How does a protein grip a surface made of strand edge, flat hydrophobic patches and scattered charges? Exposed backbone needs hydrogen-bond partners, nonpolar side chains need cover from water, and a binder has to supply both from one position. That is the problem at this site on a PD-(D/E)XK nuclease family protein from Methylobacterium oryzae, and the binder is a nanobody of 123 residues.

The target sequence is: MALSGRVRAGGTDRVVQGRVDRLALTVDTVHLADFKTGRPPEPGAPLPEAEAGQIALYARLLAQIYPGRTIRPVLVWTSGPVLRALGPDDVAAALDRIGIEA

The starting nanobody is: QVQLQESGGGLVQAGGSLRLSCAASGQNLSDYGFGWFRQAPGKEREFVALIMESVGFIYYADSVQGRFTISRDNAETTVYLQMNSLKPEDTAVYYCAAGYLVVSVNSGYYGYWGQGTQVTVSS

All structures and outcomes here are computed predictions, untested by experiment. Numbering runs sequentially along each chain and follows no antibody scheme.

At the start, the nanobody's CDR3 loop runs along a target strand, with L101 and V103 bonding backbone to backbone with target A85 and L83. Further along CDR3, Y109 lies against the target loop from P41 to P43, while CDR2 meets target H31, V74, P81 and L83. Each variant is made from the baseline, the best design so far, and compared with it. Edits are always to the nanobody.

Does V103I+S104Q make the nanobody a weaker binder? Yes, it is predicted to be much weaker. In the baseline's CDR3, V103 pairs with target L83, and S104 hydrogen-bonds to the backbone of target P81 while resting on V82. The variant has no reliable docked position. Both side chains grow, so crowding along the strand is plausible, but neither edit can be blamed alone.

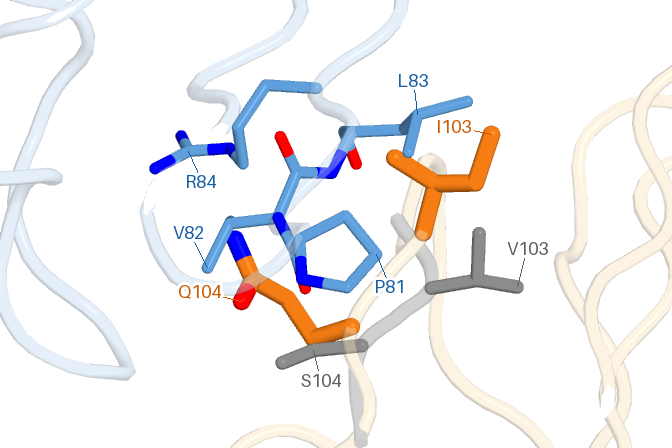
V103I+S104Q is laid onto the baseline pose near target P81 to R84, with old side chains gray, new ones orange and target residues blue. Throughout, dashed lines are the polar contacts of just the one model drawn; the description keeps to bonds found in a majority of the models.

Does M52L make the nanobody stickier? No, it is predicted to be far less sticky. M52 in CDR2 only grazes target L83 and A85, yet with leucine the binding arrangement becomes uncertain. Such light contacts do not explain so large a loss.

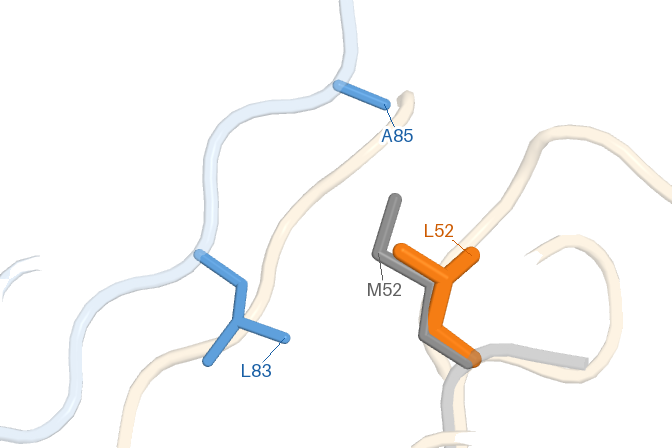
M52L is overlaid on the baseline pose beside target L83 and A85.

Does S54N bring about stronger binding than the baseline's? No, predicted binding weakens sharply. S54 in CDR2 makes a backbone hydrogen bond with target H31, and the asparagine variant finds no dependable fit. A larger polar group may disturb the loop's approach.

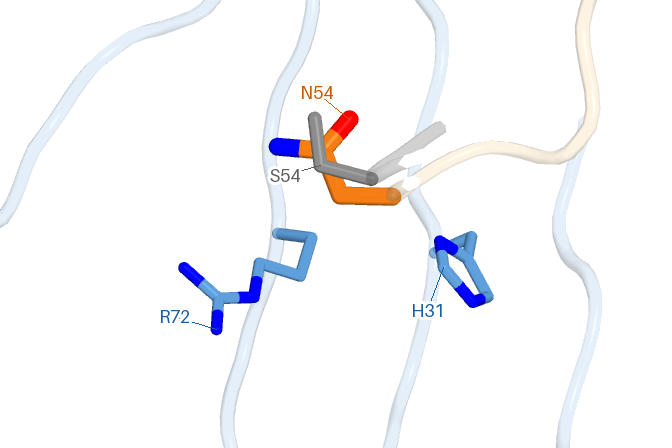
S54N is overlaid on the baseline pose near target H31 and R72.

Is Y59L+L101F a weaker binder? Yes, much weaker in the prediction. The edits remove the CDR2 ring that lies on target P81 and put a ring at the CDR3 position paired with target A85. No convincing complex emerges. Aromatic rings stack well on proline, so losing Y59 could matter, but so could the bulk at 101.

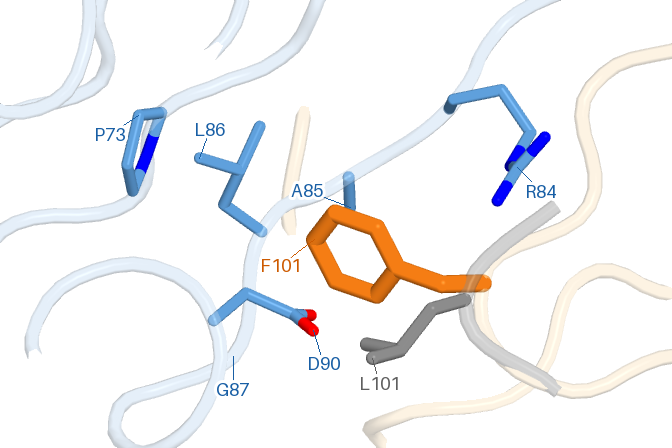
L101F is overlaid on the baseline pose among target R84, A85, L86, G87 and D90.

Is L101Y+V103Y stickier? No, it is modelled as less sticky. Both CDR3 residues that pair with the target strand, at A85 and L83, become tyrosines, and the placement is no longer trustworthy. Large rings together may make it harder for the backbones to meet.

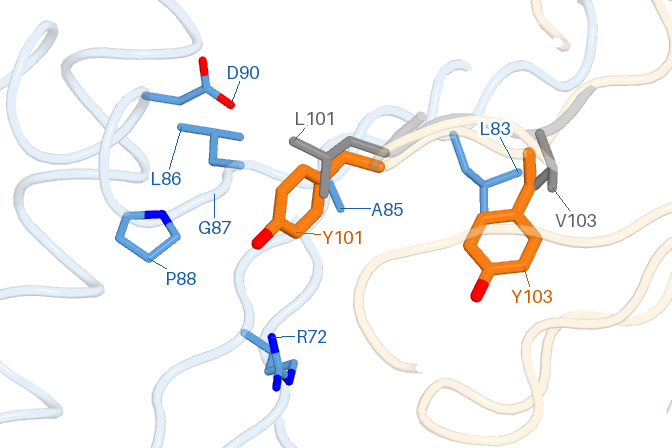
L101Y+V103Y is shown with target R72, L83, A85 and D90.

Does G108Y give stronger binding? No, computed binding falls steeply. G108 in CDR3 just brushes target P43, and the tyrosine variant has no well-defined pose. Glycine fits tight spaces and permits unusual backbone angles, and either property might be needed here.

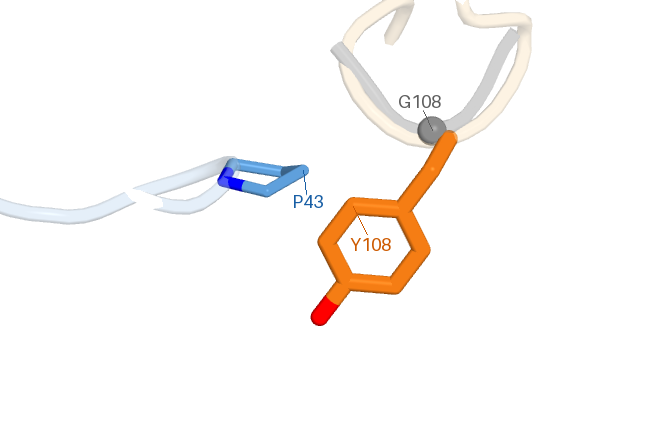
G108Y is overlaid on the baseline pose next to target P43.

Does L101K make a weaker binder? No, it is predicted to make a much stronger one. Lysine keeps leucine's backbone bond and side-chain contact with target A85, and its charged tip adds a salt bridge to D90 on a target helix. That bridge may contribute, though this comparison does not establish that the position needs a positive charge. The variant becomes the baseline.

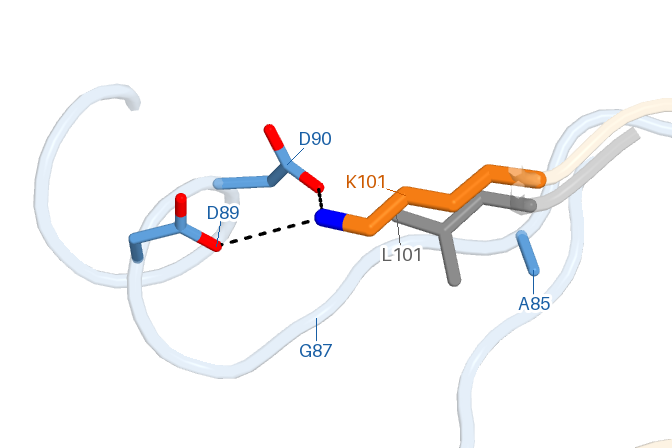
L101K is shown with target A85, G87, D89 and D90.

Does S54D+V55Q+Y109N make the nanobody stickier? No, far less sticky, by prediction. In CDR2, position 54 loses what is by now only a light touch on target H31 and R72, and position 55 trades its hold on target V74 for a glance at H31. N109 still meets target P43, but lacks tyrosine's hydrogen bond to P41 and its contact with E42 and V82. The nanobody shifts, and S104 loses its bond to target P81. Polar replacements seem poorly suited to covering these nonpolar patches, though their shares of the loss are unknown.

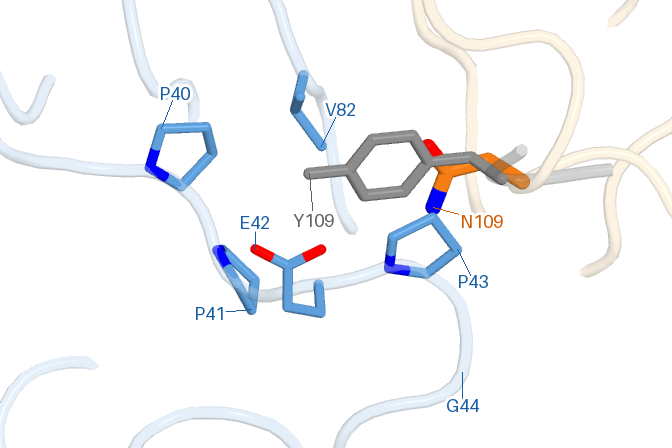
Y109N is shown beside target P40 to G44 and V82.

Does K101D+V105P strengthen binding? No, predicted binding about matches the baseline, which stays. D101 keeps the pairing with target A85 but puts a like charge near target D90, in place of the salt bridge. Also in CDR3, P105 rests on target G80 as well as the P81 that valine touched. Either proline offsets a penalty, or the charge at 101 matters less than it first appears.

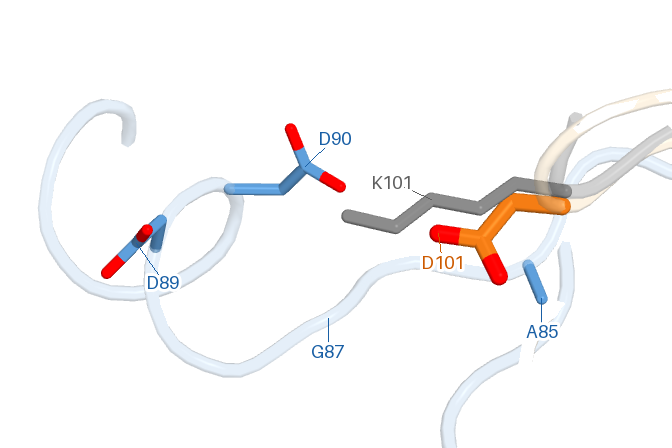
K101D is shown with target A85, G87, D89 and D90.

Does F57D+V102Y+V103Y weaken the binder? Yes, it is expected to bind more weakly. Yet contacts are gained. D57 in CDR2 stays on target L83 and forms a salt bridge with R22. Y102 extends beyond target R84 to P41 and V82 and hydrogen-bonds to the A45 backbone, while Y103 keeps the pairing with L83. However, the nanobody's K101 now presses against target R84, a like charge. That repulsion, or the loss of a ring over L83, may outweigh the gains.

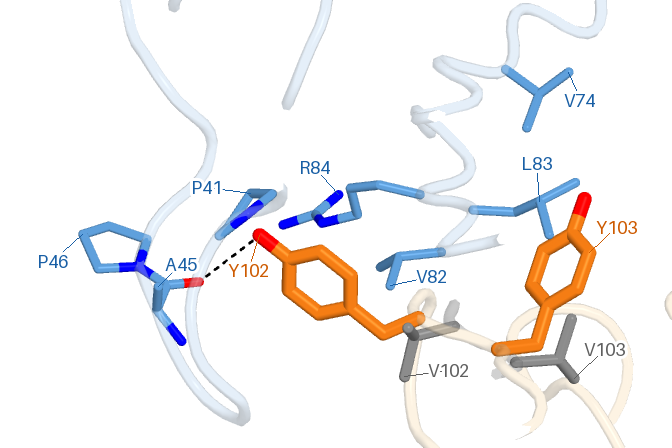
V102Y+V103Y is shown with target P41, A45, V74, V82, L83 and R84.

Is K101A+V103L stickier? No, the prediction is much less sticky. The backbone pairing with target A85 and L83 survives, and the only clear loss is the bridge to D90. Since aspartate lacks that bridge too, it is an incomplete explanation. Alanine may cover too little surface, or leucine may suit a strand less well than valine, which branches close to the backbone.

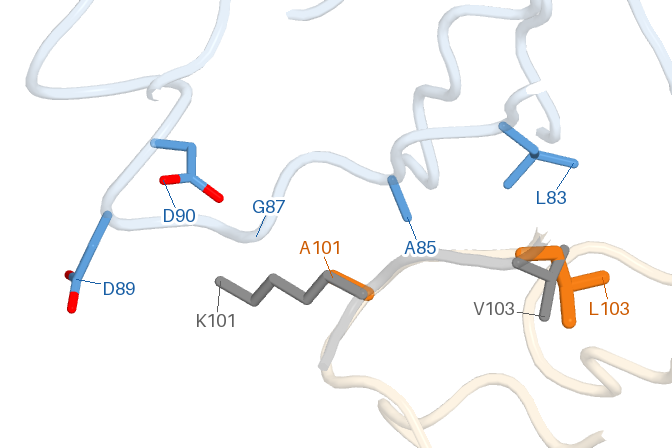
K101A+V103L is shown with target L83, A85, G87, D89 and D90.

Does F57Y+V102I+V103Y bring about stronger binding? No, modelled binding is far weaker. These residues lie on target L83 and R84 in the baseline, and with all three enlarged the nanobody fails to settle in a credible position. Tyrosine at 103 has now appeared in several weaker variants, though always in company.

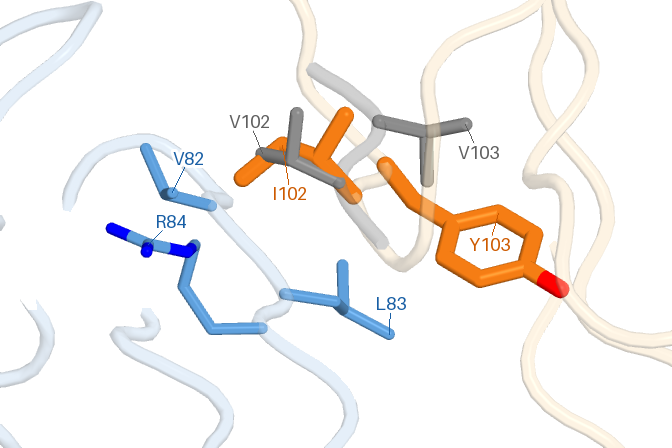
V102I+V103Y is shown beside target V82, L83 and R84.

Is F57Y+I58T+K101L a weaker binder? No, it is predicted to be a stronger one. Y57 covers target L83 as phenylalanine did, and its CDR2 neighbor at 58 makes no lasting target contact before or after. L101 keeps the pairing with target A85 and gives up the bridge to D90, while S54 regains its backbone bond to target H31. Because leucine restores the starting residue, the CDR2 pair is what improves on the starting design, perhaps by seating that loop better. All three edits pass into the baseline.

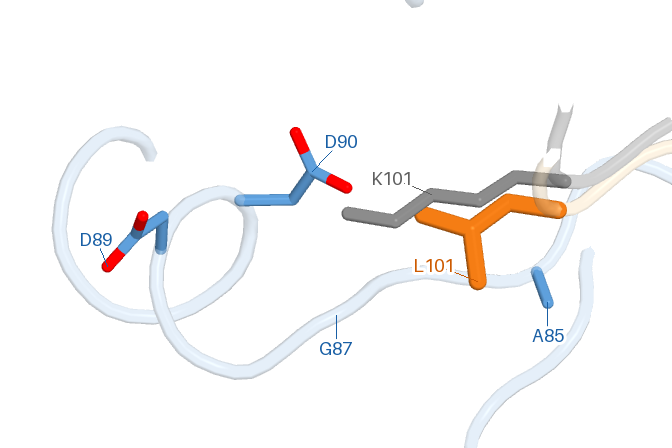
K101L is shown with target A85, G87, D89 and D90.

Does S104G+V105P make the nanobody stickier? Yes, stickier in the prediction. G104 gives up serine's hydrogen bond and only skims target P81 and V82, while P105 settles on target G80, which valine hardly reaches in this baseline. CDR2 also gains contact, with M52 on target V74, V55 on L83 and Y57 on P81. A flexible glycine beside a rigid proline may reshape CDR3 so that both loops sit closer. Both edits are carried forward.

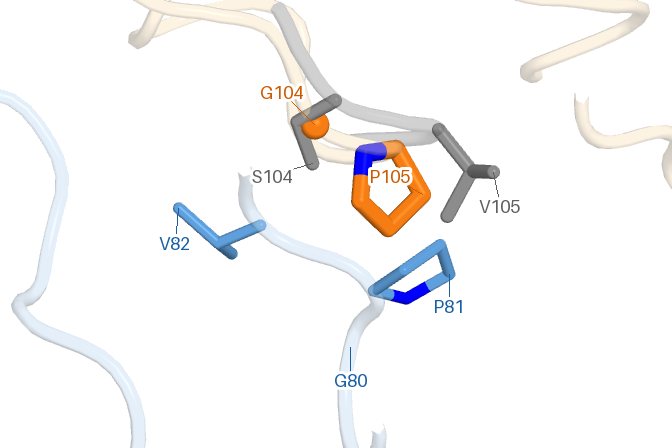
S104G+V105P is shown with target G80, P81 and V82.

Does M52F produce stronger binding? No, computed binding is about level with the baseline. Phenylalanine keeps methionine's contacts with target V74 and L83 and reaches A85, but the nanobody's V55 loses touch with L83. This looks like an even trade within one hydrophobic patch, and M52 stays.

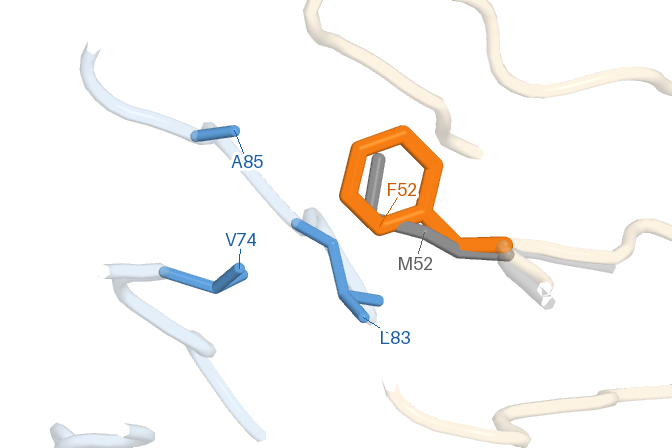
M52F is shown with target V74, L83 and A85.

Does Y59R+Y109R make a weaker binder? Yes, predicted binding is far weaker. Both tyrosines lie on target prolines, Y59 on P81 and Y109 on P43, and Y109 also bonds to the target P41 backbone. With arginines, no reliable complex is found. Flexible, charged chains probably replace these flat rings poorly, even with the target's acidic E42 nearby.

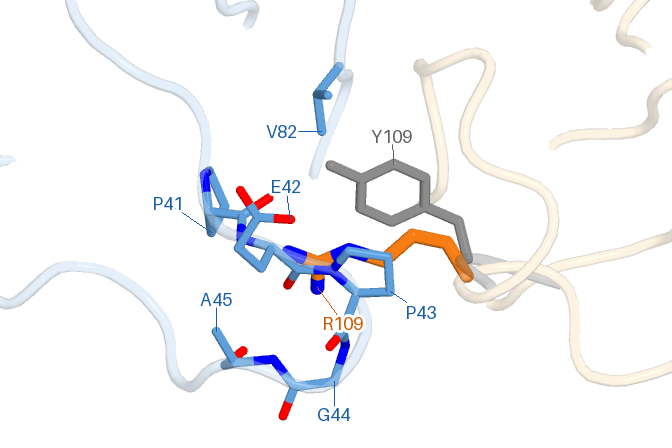
Y109R is overlaid on the baseline pose near target P41 to A45 and V82.

Is V102G stickier? No, it is expected to be less sticky. Valine in CDR3 leans on target R84, whereas glycine scarcely meets L83 and R84. A new backbone hydrogen bond between V55 and target R22, and contact between P105 and target P81, do not compensate. Glycine probably both removes cover and loosens the paired strand.

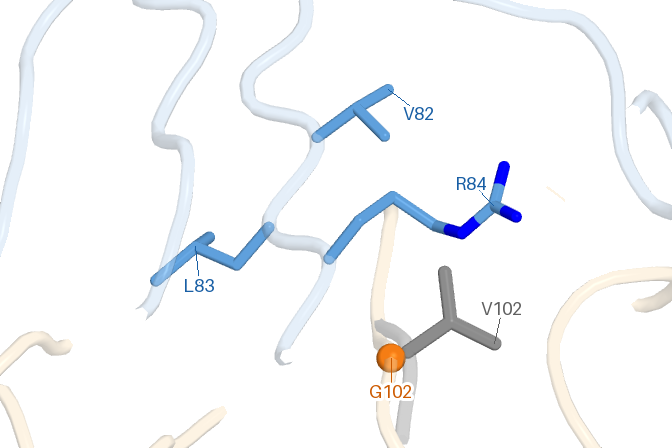
V102G is shown with target V82, L83 and R84.

Does M52F+V103D bring about stronger binding? No, predicted binding drops a long way. The contacts of M52 and V103 with target L83 give way to an uncertain pose. Since M52F alone is about neutral on this baseline, V103D is the likely cause. Holding a carboxylate against leucine strips it of water without offering a partner.

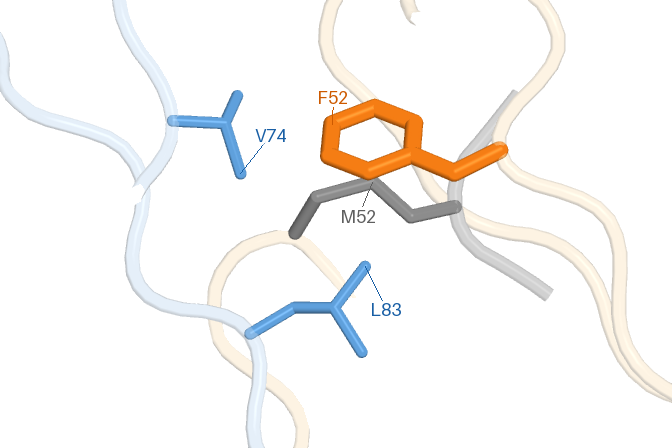
M52F is shown with target V74 and L83.

Does Y109F make the nanobody a weaker binder? Yes, much weaker, as modelled. Phenylalanine retains the ring that lies on target E42, P43 and V82, but no dependable docking remains. Only the hydroxyl is removed, which suggests that the hydrogen bond to the target P41 backbone helps anchor CDR3.

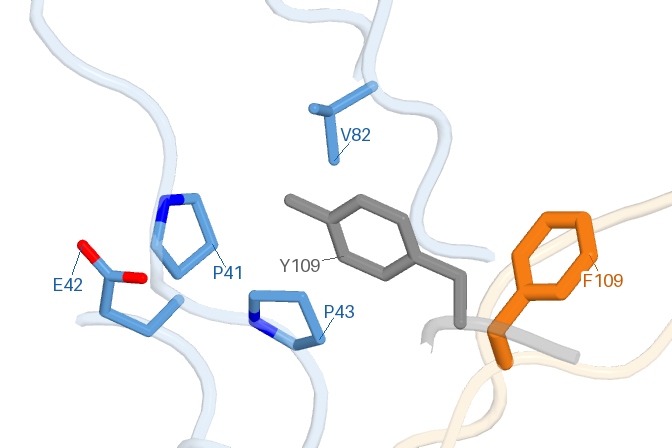
Y109F is overlaid on the baseline pose beside target P41, E42, P43 and V82.

The best design overall carries F57Y+I58T+S104G+V105P, with position 101 back at leucine. It is predicted to bind far better than the start, through a confidently modelled interface.

Its sequence is: QVQLQESGGGLVQAGGSLRLSCAASGQNLSDYGFGWFRQAPGKEREFVALIMESVGYTYYADSVQGRFTISRDNAETTVYLQMNSLKPEDTAVYYCAAGYLVVGPNSGYYGYWGQGTQVTVSS

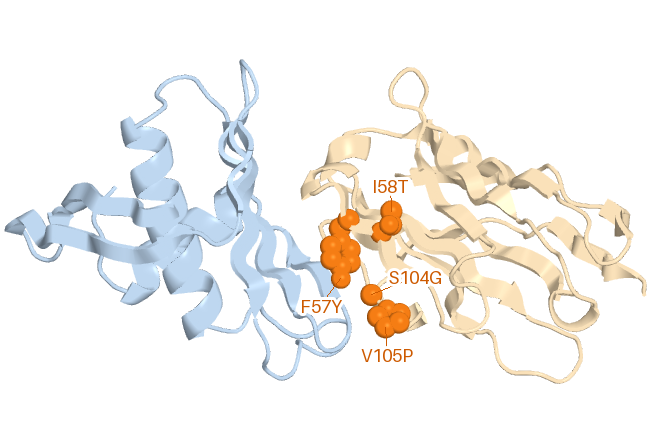
The whole final complex is shown with the target pale blue, the nanobody pale orange and side chains that differ from the start as orange spheres.

The predictions favor a binder that pairs its backbone with target L83 and A85, using positions 103 and 101. Valine is preferred at 103, where every replacement, always tested with other edits, comes with weaker predicted binding. Valine also suits 102, against target R84. Position 101 accommodates leucine or lysine, and a salt bridge to target D90 is optional. Glycine and proline at 104 and 105 are favored together beside target G80 and P81.

Around that strand, the predictions favor hydrophobic cover for target V74 and L83, from methionine or phenylalanine at 52 and valine at 55. Tyrosines at 57 and 59 meet target P81, with the favored Y57 accompanied by T58. A small serine suits 54, by target H31, and tyrosine with its hydroxyl suits 109, on the target's P41 loop. At the margins, the nanobody's D31 forms a salt bridge with target R72 and its N106 rests on target P43, though neither is tested by an edit.

The predictions disfavor charge at 103, glycine at 102, tyrosine at 108, leucine at 52, asparagine at 54 and any tested replacement of Y109. Above all, they favor close, well-shaped contact along the strand over extra bulk or extra salt bridges.